User: The target is a muconolactone isomerase domain-containing protein from Corynebacterium.

Target sequence: MSNPYLVIIRATTPDDMDPEVRADLLQRTRDMLPAGFYQVVGQRSVAGILETEDIDAWVAQLPLAPWAEVEVTALRQR

Starting nanobody: EVQLVESGGGLVQAGGSLRLSCAASGRTFSITSMGWFRQAPGKERTFVARITWDEPRQYYADSVKGRFTISRDNAKNTVYLQMNSLKPEDTAIYYCAALSGIPPGRYTFYWGQGTQVTVSS

Here is the predicted structure of the unmutated complex.
């Protein structure tokens, strides 16, 4: 059963990380995001709504997760 | 509040095998996945392998697929990395990592201290 979540992903990659490695991590992470994620103005963050049957597995699969803070809030239909 | 202790590293010749272990302690009930990263001298730490907890699935970096196998022992809160057909390019410090989190909330990665793997030609 799939449930909706508000997801905010904030990158915490160090400034001196190899730019090609950082770009690859960001791109592979972006490829996992559904349509409708937005860049948060003035932050190194994206936010959006994710529907998934297993939020823990989804977060664990993000390439950026070890260099990110991931906030998750469960949602329901109004 | 999760502590990770790696073991099993060492020196091995190319073509050889090693088995790494990582034991988790502390508030382990919130662990959602565990895995391994590695860092070669002068390079950034990179993903090697991961296993999820509730519905176990294994994930591997392309460079190790077919040679490395991750497994777990839930009773001991321990994950293993079986490394076969080792190459000099596998030489690195191997770090255990655990993702902890309970929705809704923040997911946090915990790291071990690392164990050295050296593959000589």

All structures and outcomes here are predicted, not measured, and real binding may differ.

Numbering each chain sequentially, what do the binder swaps S30G, P56G and F109Y do?

Expert: They are predicted to be helpful and are carried forward. The starting nanobody has no reliable placement, but this variant settles on the target. Its Tyr109, in CDR3, lies against target Ala65 and Pro66 and hydrogen-bonds to the Ala60 backbone. Binder Gly30 in CDR1 and Gly56 in CDR2 make no lasting contact, though they may loosen their loops, so no single swap gets the credit.

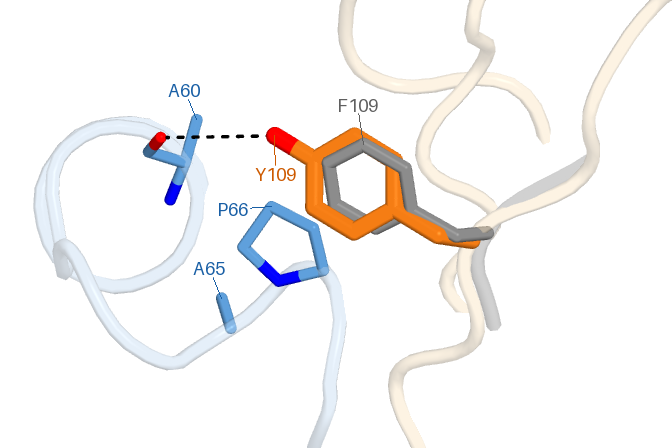
F109Y beside target Ala60, Ala65 and Pro66, with the old side chain gray, the new one orange and target residues blue. Dashes in these pictures mark polar contacts in a single prediction; the description keeps to bonds found in a majority of the models.

User: What about T32R, L99F and G105H?

Expert: That variant ranks lower and is dropped. Beforehand, binder Thr32 in CDR1 touches target Asp56. In CDR3, Leu99 rests on target Val59 and Ala60, and Gly105 forms a backbone hydrogen bond with target Val72. Afterward the placement is uncertain. All three replacements are larger, so crowding is plausible.

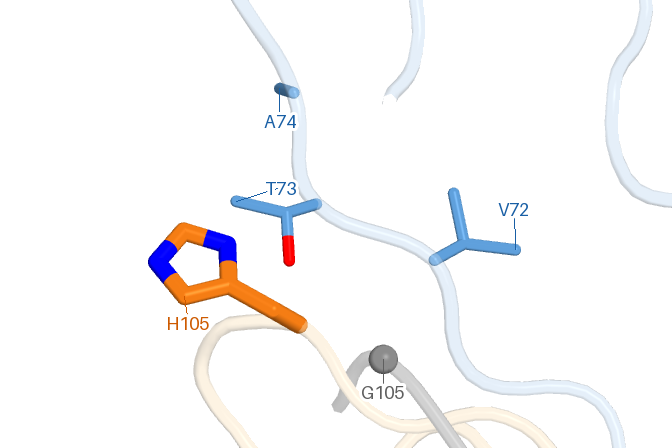
G105H near target Val72, Thr73 and Ala74.

User: And R50Y, Y107F and Y109F?

Expert: The calculation strongly disfavors them. In the best design so far, CDR2's Arg50 meets target Ala60 and Gln61. Binder Tyr107, in CDR3, hydrogen-bonds to target Asp56, nestles against Asp56, Val59 and Val72, and pairs its backbone with Val70. The swaps remove a positive charge and both tyrosine hydroxyls, and any of these losses could explain why the variant has no dependable pose.

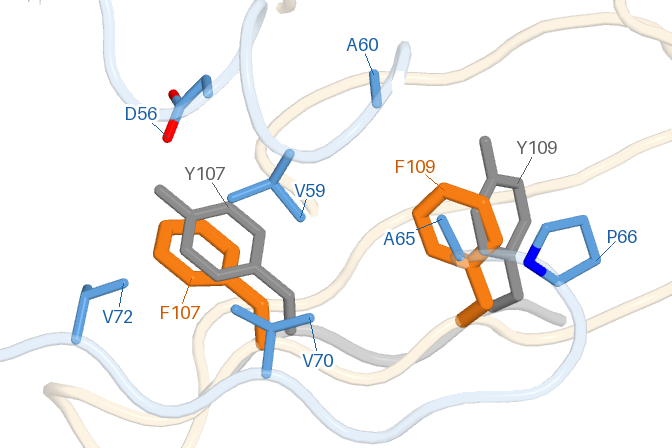
Y107F and Y109F among target Asp56, Val59, Ala60, Pro66 and Val72.

User: What does Y109G do alone?

Expert: It is expected to hurt badly. Glycine removes both the ring covering target Ala65 and Pro66 and the hydrogen bond to Ala60, and the binder no longer docks convincingly. Aromatic rings stack well on proline, which suggests this one is an anchor.

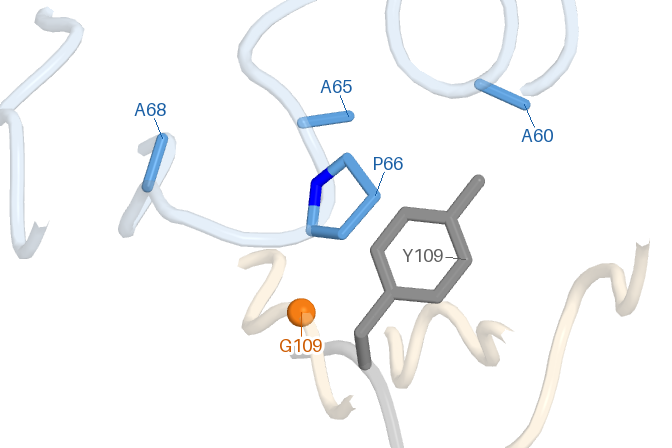
Y109G beside target Ala60, Ala65, Pro66 and Ala68.

User: How do T32S, L99V and Y107D fare?

Expert: They rank about level with the best design so far and are not adopted. The pose changes, however. Binder Ser32 and Val99 lack their predecessors' contacts with the target helix at Asp56, Val59 and Ala60, while binder Asp107 pairs its backbone with target Val72 instead of Val70. The tie therefore says little about whether these residues suit the earlier pose.

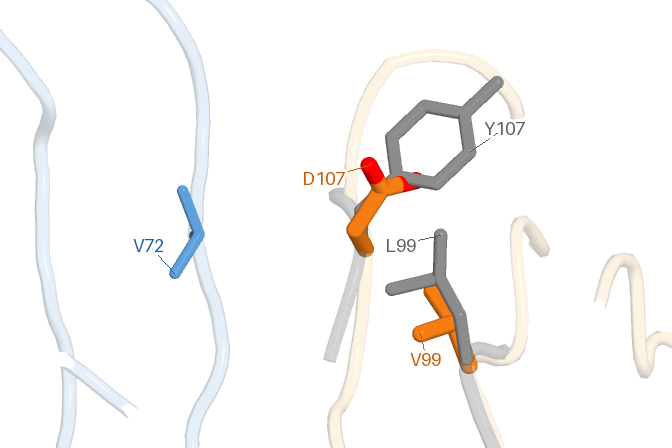
Y107D and L99V with target Val72, the old binder laid onto the new pose.

User: What comes of T32V with T108R?

Expert: The pair is favored by the calculation and kept. Binder Val32 touches target Asp56 as threonine did, so that contact needs no hydroxyl. In CDR3, Thr108 had no stable partner, whereas Arg108 grazes target Ala68 and Glu69, perhaps with some charge attraction. Elsewhere, framework Glu44 gains contact with target Met17 and a hydrogen bond to the Asp18 backbone, while binder Tyr109 loses its bond to target Ala60. Either swap could account for the gain.

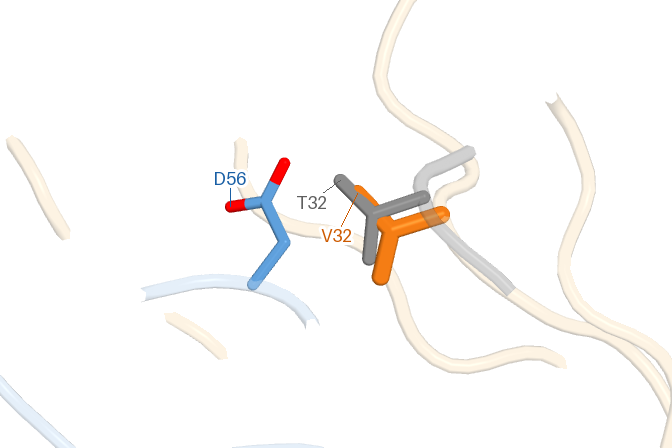
T32V next to target Asp56.

User: What about M34T, E55D and L99D?

Expert: This step ranks far lower, with no trustworthy placement. Binder Met34 in CDR1 had no steady contact, and Glu55 in CDR2 sat near the similarly charged target Asp54. Replacing binder Leu99 would put a carboxylate against nonpolar target Val59 and Ala60. That looks costly, though it is not tested alone.

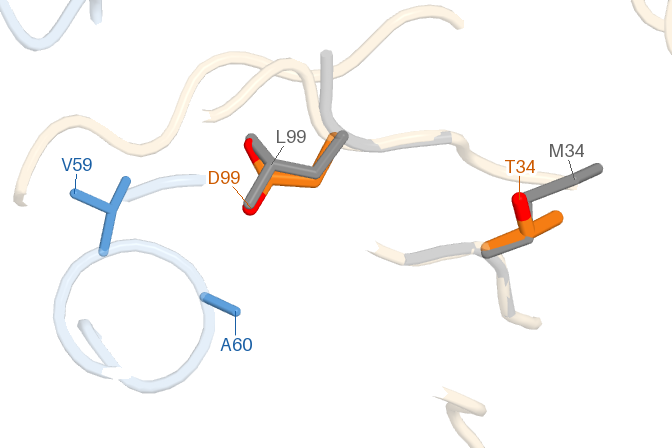
L99D and M34T with target Val59 and Ala60, the variant laid onto the earlier pose.

User: And L99F, G105F and Y107M?

Expert: They are predicted to be very harmful, leaving the pose unresolved. Methionine cannot reproduce binder Tyr107's hydroxyl bond to target Asp56. The phenylalanines also add bulk where the binder meets target Val59, Ala60 and Val72, so several problems may combine.

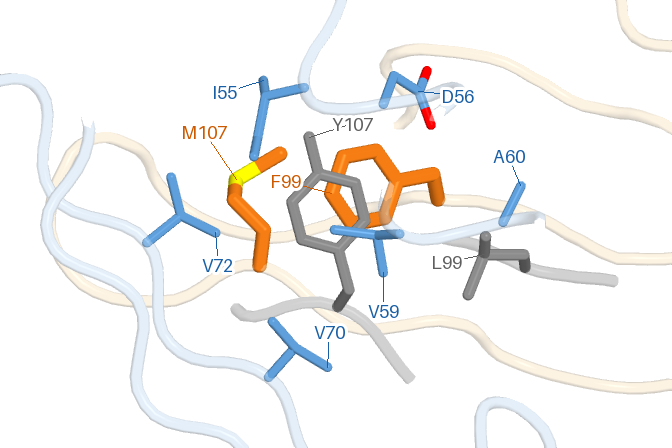
Y107M and L99F among target Asp56, Val59, Ala60, Val70 and Val72.

User: How about Y107V with Y109M?

Expert: The calculation heavily disfavors the pair. The binder gives up the rings lying on target Val59 and Val72 and on Ala65 and Pro66, and no clear docking remains. Hydrophobic character alone seems insufficient to replace both tyrosines.

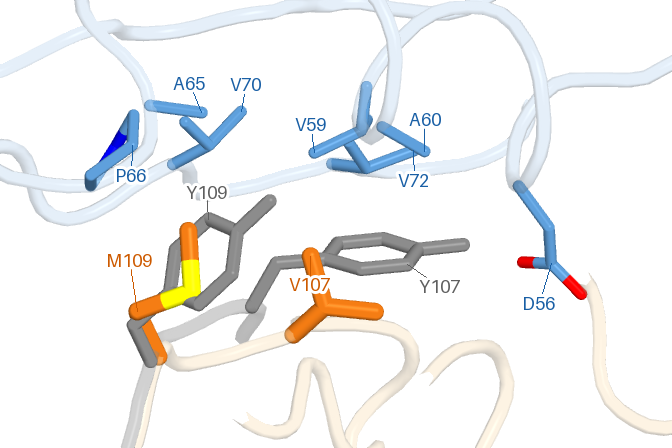
Y107V and Y109M laid onto the earlier pose, with target Asp56, Val59, Ala65, Pro66 and Val72.

User: What does T52S do?

Expert: It is expected to help and joins the best design so far. Neither threonine nor serine at this CDR2 position holds a target contact, so the contacts do not explain why losing a methyl group matters.

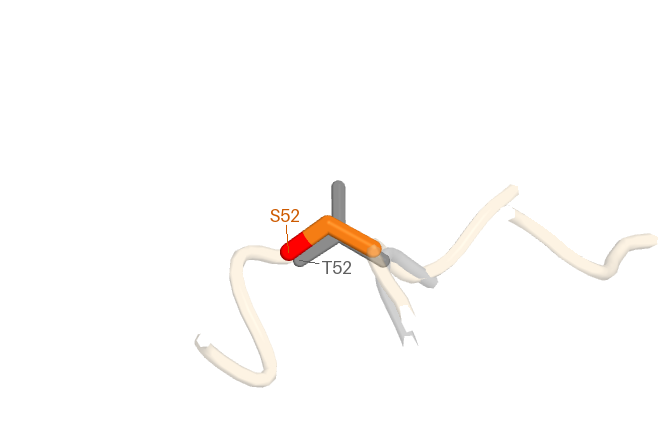
T52S, with no target residue close enough to draw.

User: And P104G?

Expert: It is predicted to be harmless but no real gain, so proline stays. Binder Pro104 in CDR3 only brushes target Val72, while Gly104 forms a backbone hydrogen bond with it, and binder Arg106 gains contact with target Glu69. Glycine's extra flexibility may offset those additions.

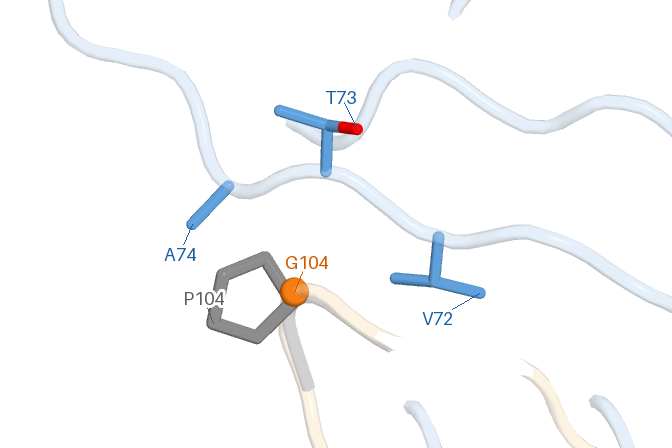
P104G near target Val72, Thr73 and Ala74.

User: What happens with G101V?

Expert: The design ranks higher, and the swap is carried forward. This CDR3 position has no persistent target contact before or after. Valine restricts the backbone more than glycine and might steady the loop, but that is an inference.

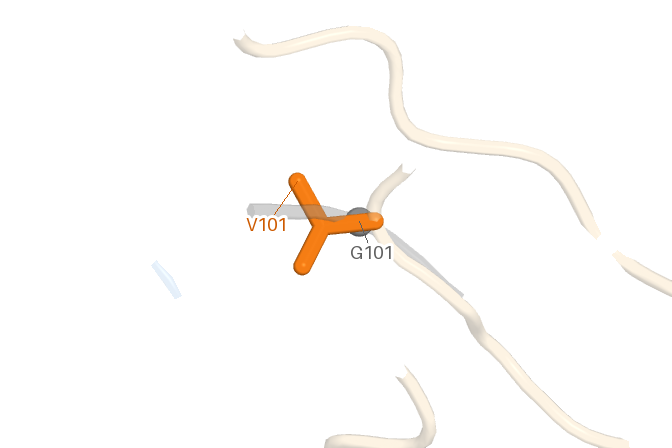
G101V, with no target residue within drawing range.

User: How do V32K, R50N and Y107N do?

Expert: They are expected to hurt greatly, and the placement becomes unreliable. All three positions face the target helix: binder Val32 at target Asp56, binder Arg50 at target Ala60 and Gln61, and binder Tyr107 spanning from target Asp56 and Val59 to strand residues Val70 and Val72. Asparagine is probably too short and polar for that span, though the other swaps may contribute.

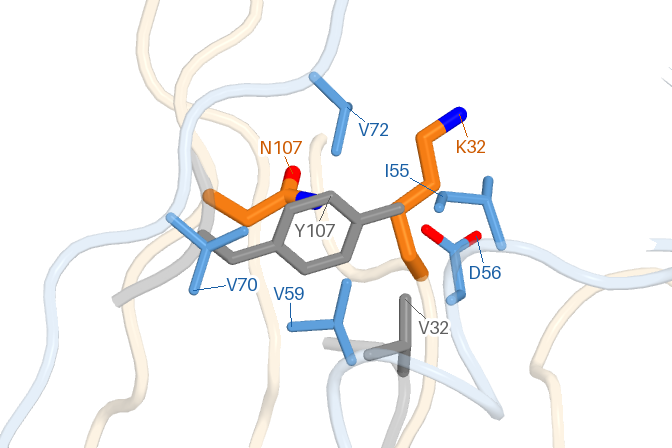
Y107N and V32K among target Ile55, Asp56, Val59, Val70 and Val72.

User: What about L99F by itself?

Expert: It ranks far lower. Binder Phe99 still lies on target Val59 and Ala60, but binder Arg50 loses contact with target Gln61, and binder Glu55 is no longer near target Asp54. The larger ring may nudge CDR2 away from the helix. Keeping the same neighbors evidently does not guarantee an equally good fit.

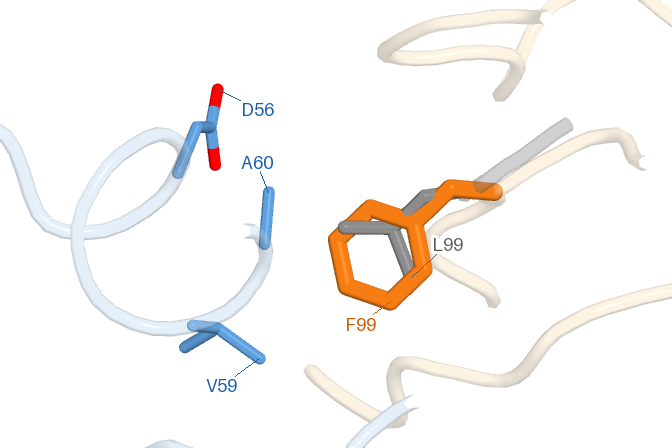
L99F beside target Asp56, Val59 and Ala60.

User: And Q58T?

Expert: The calculation is indifferent, so binder Gln58 remains. Neither side chain at this CDR2 position engages the target consistently.

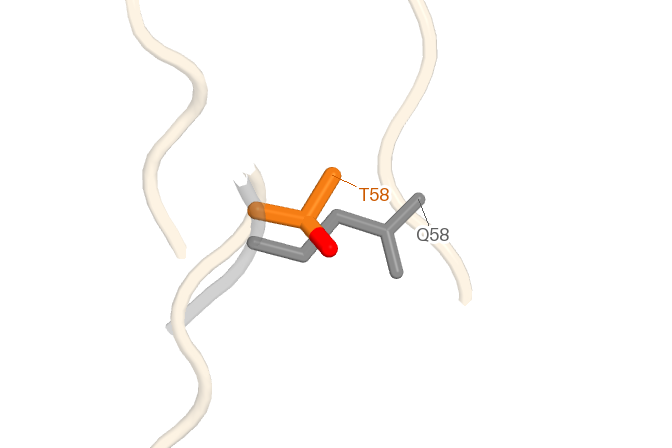
Q58T, with no target residue near enough to show.

User: What does Y107S do alone?

Expert: It is predicted to be very harmful. Serine could still pair its backbone with target Val70, yet the binder loses its defined pose. This isolates the side chain and suggests that this pose needs a ring covering target Val59, Val70 and Val72, perhaps with a hydroxyl that reaches Asp56.

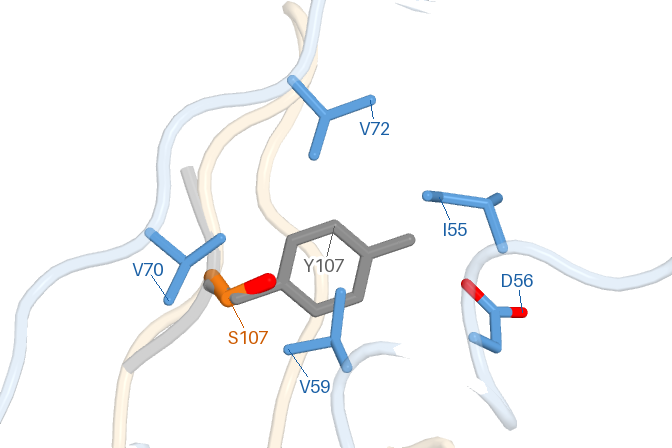
Y107S laid onto the earlier pose, with target Ile55, Asp56, Val59, Val70 and Val72.

User: How does S100V fare?

Expert: It is favored by the calculation and kept. Neither residue holds on to the target, so contacts offer no explanation. A branched side chain beside binder Leu99 might help shape CDR3.

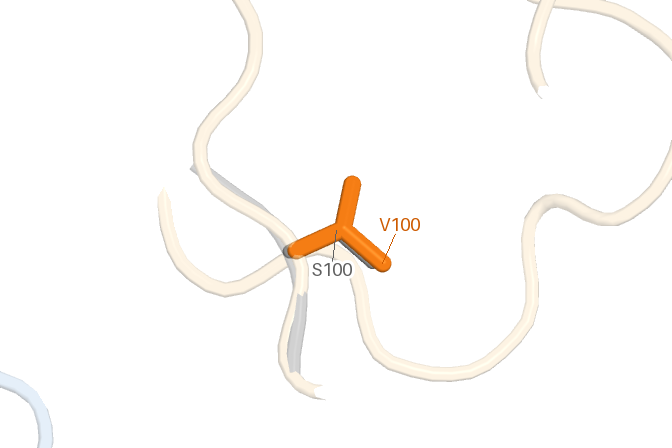
S100V, with no target residue close enough to draw.

User: What about D54G, E55D and P104G?

Expert: The ranking is about unchanged, and they are left out. Binder position 54 makes no steady contact either way. Shortening binder Glu55 removes its close approach to target Asp54, and binder Gly104 skims target Glu71 as well as Val72. Easing that apparent repulsion brings no net benefit in this combination.

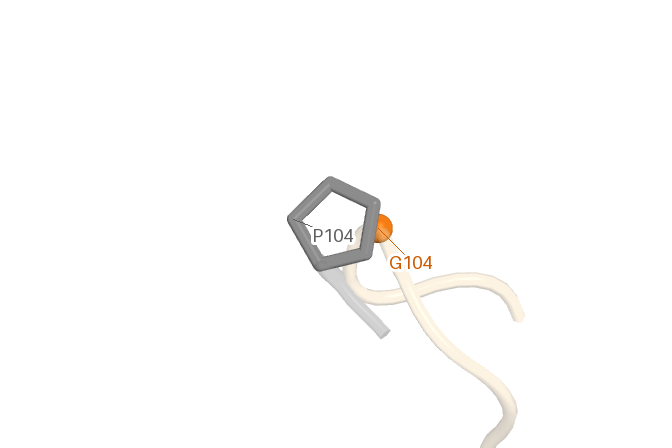
P104G, with no target residue within drawing range.

User: And M34V with D54G?

Expert: They are predicted to be harmless, without enough benefit to be adopted. Neither binder position has a stable target partner before or after, although binder Arg50 gains a hydrogen bond to the backbone of target Ala60.

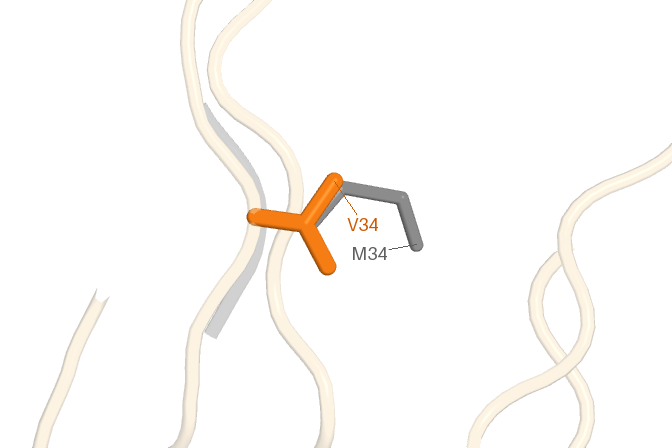
M34V, with no target residue near enough to show.

User: Which design is best overall?

Expert: The one carrying S30G, T32V, T52S, P56G, S100V, G101V, T108R and F109Y. It ranks far higher than the start, and its interface is confidently predicted.

Final sequence: EVQLVESGGGLVQAGGSLRLSCAASGRTFGIVSMGWFRQAPGKERTFVARISWDEGRQYYADSVKGRFTISRDNAKNTVYLQMNSLKPEDTAIYYCAALVVIPPGRYRYYWGQGTQVTVSS

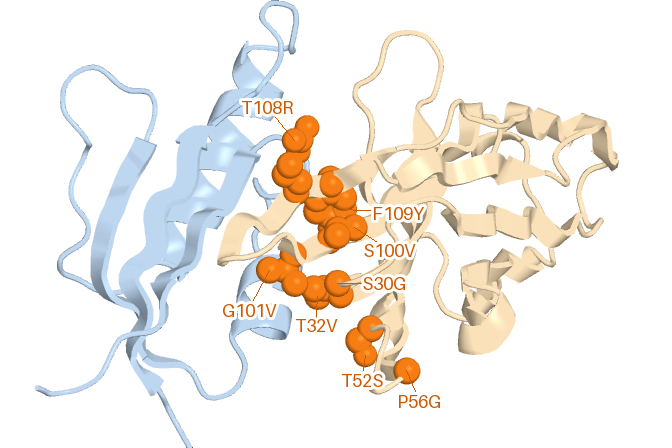
The whole final complex, with the target pale blue, the binder pale orange and side chains that differ from the start as orange spheres.

User: What does this target want from a binder?

Expert: The predictions favor an interface built around CDR3. Tyrosine at binder position 107 bridges the target's helix and strand, bonding to Asp56 and covering Val59 and Val72. Tyrosine at 109 covers target Ala65 and Pro66, and leucine at 99 fits against target Val59 and Ala60. The backbones of binder Gly105 and Tyr107 pair with target Val72 and Val70, respectively.

Around that core, binder Val32 meets target Asp56, and binder Arg50 meets target Ala60. The framework contributes too, with Phe37 and Trp111 on target Pro66, and Glu44 against target Met17, Asp18 and Val21. Serine at binder position 52 and valines at 100 and 101 are favored without steady contacts, possibly through loop shape.

In this pose, the predictions argue against small residues at binder positions 107 and 109 and against phenylalanine at 99. Aspartate at 99, bulk at 105 and long positive side chains at 32 are also suspect, though they appear only alongside other swaps.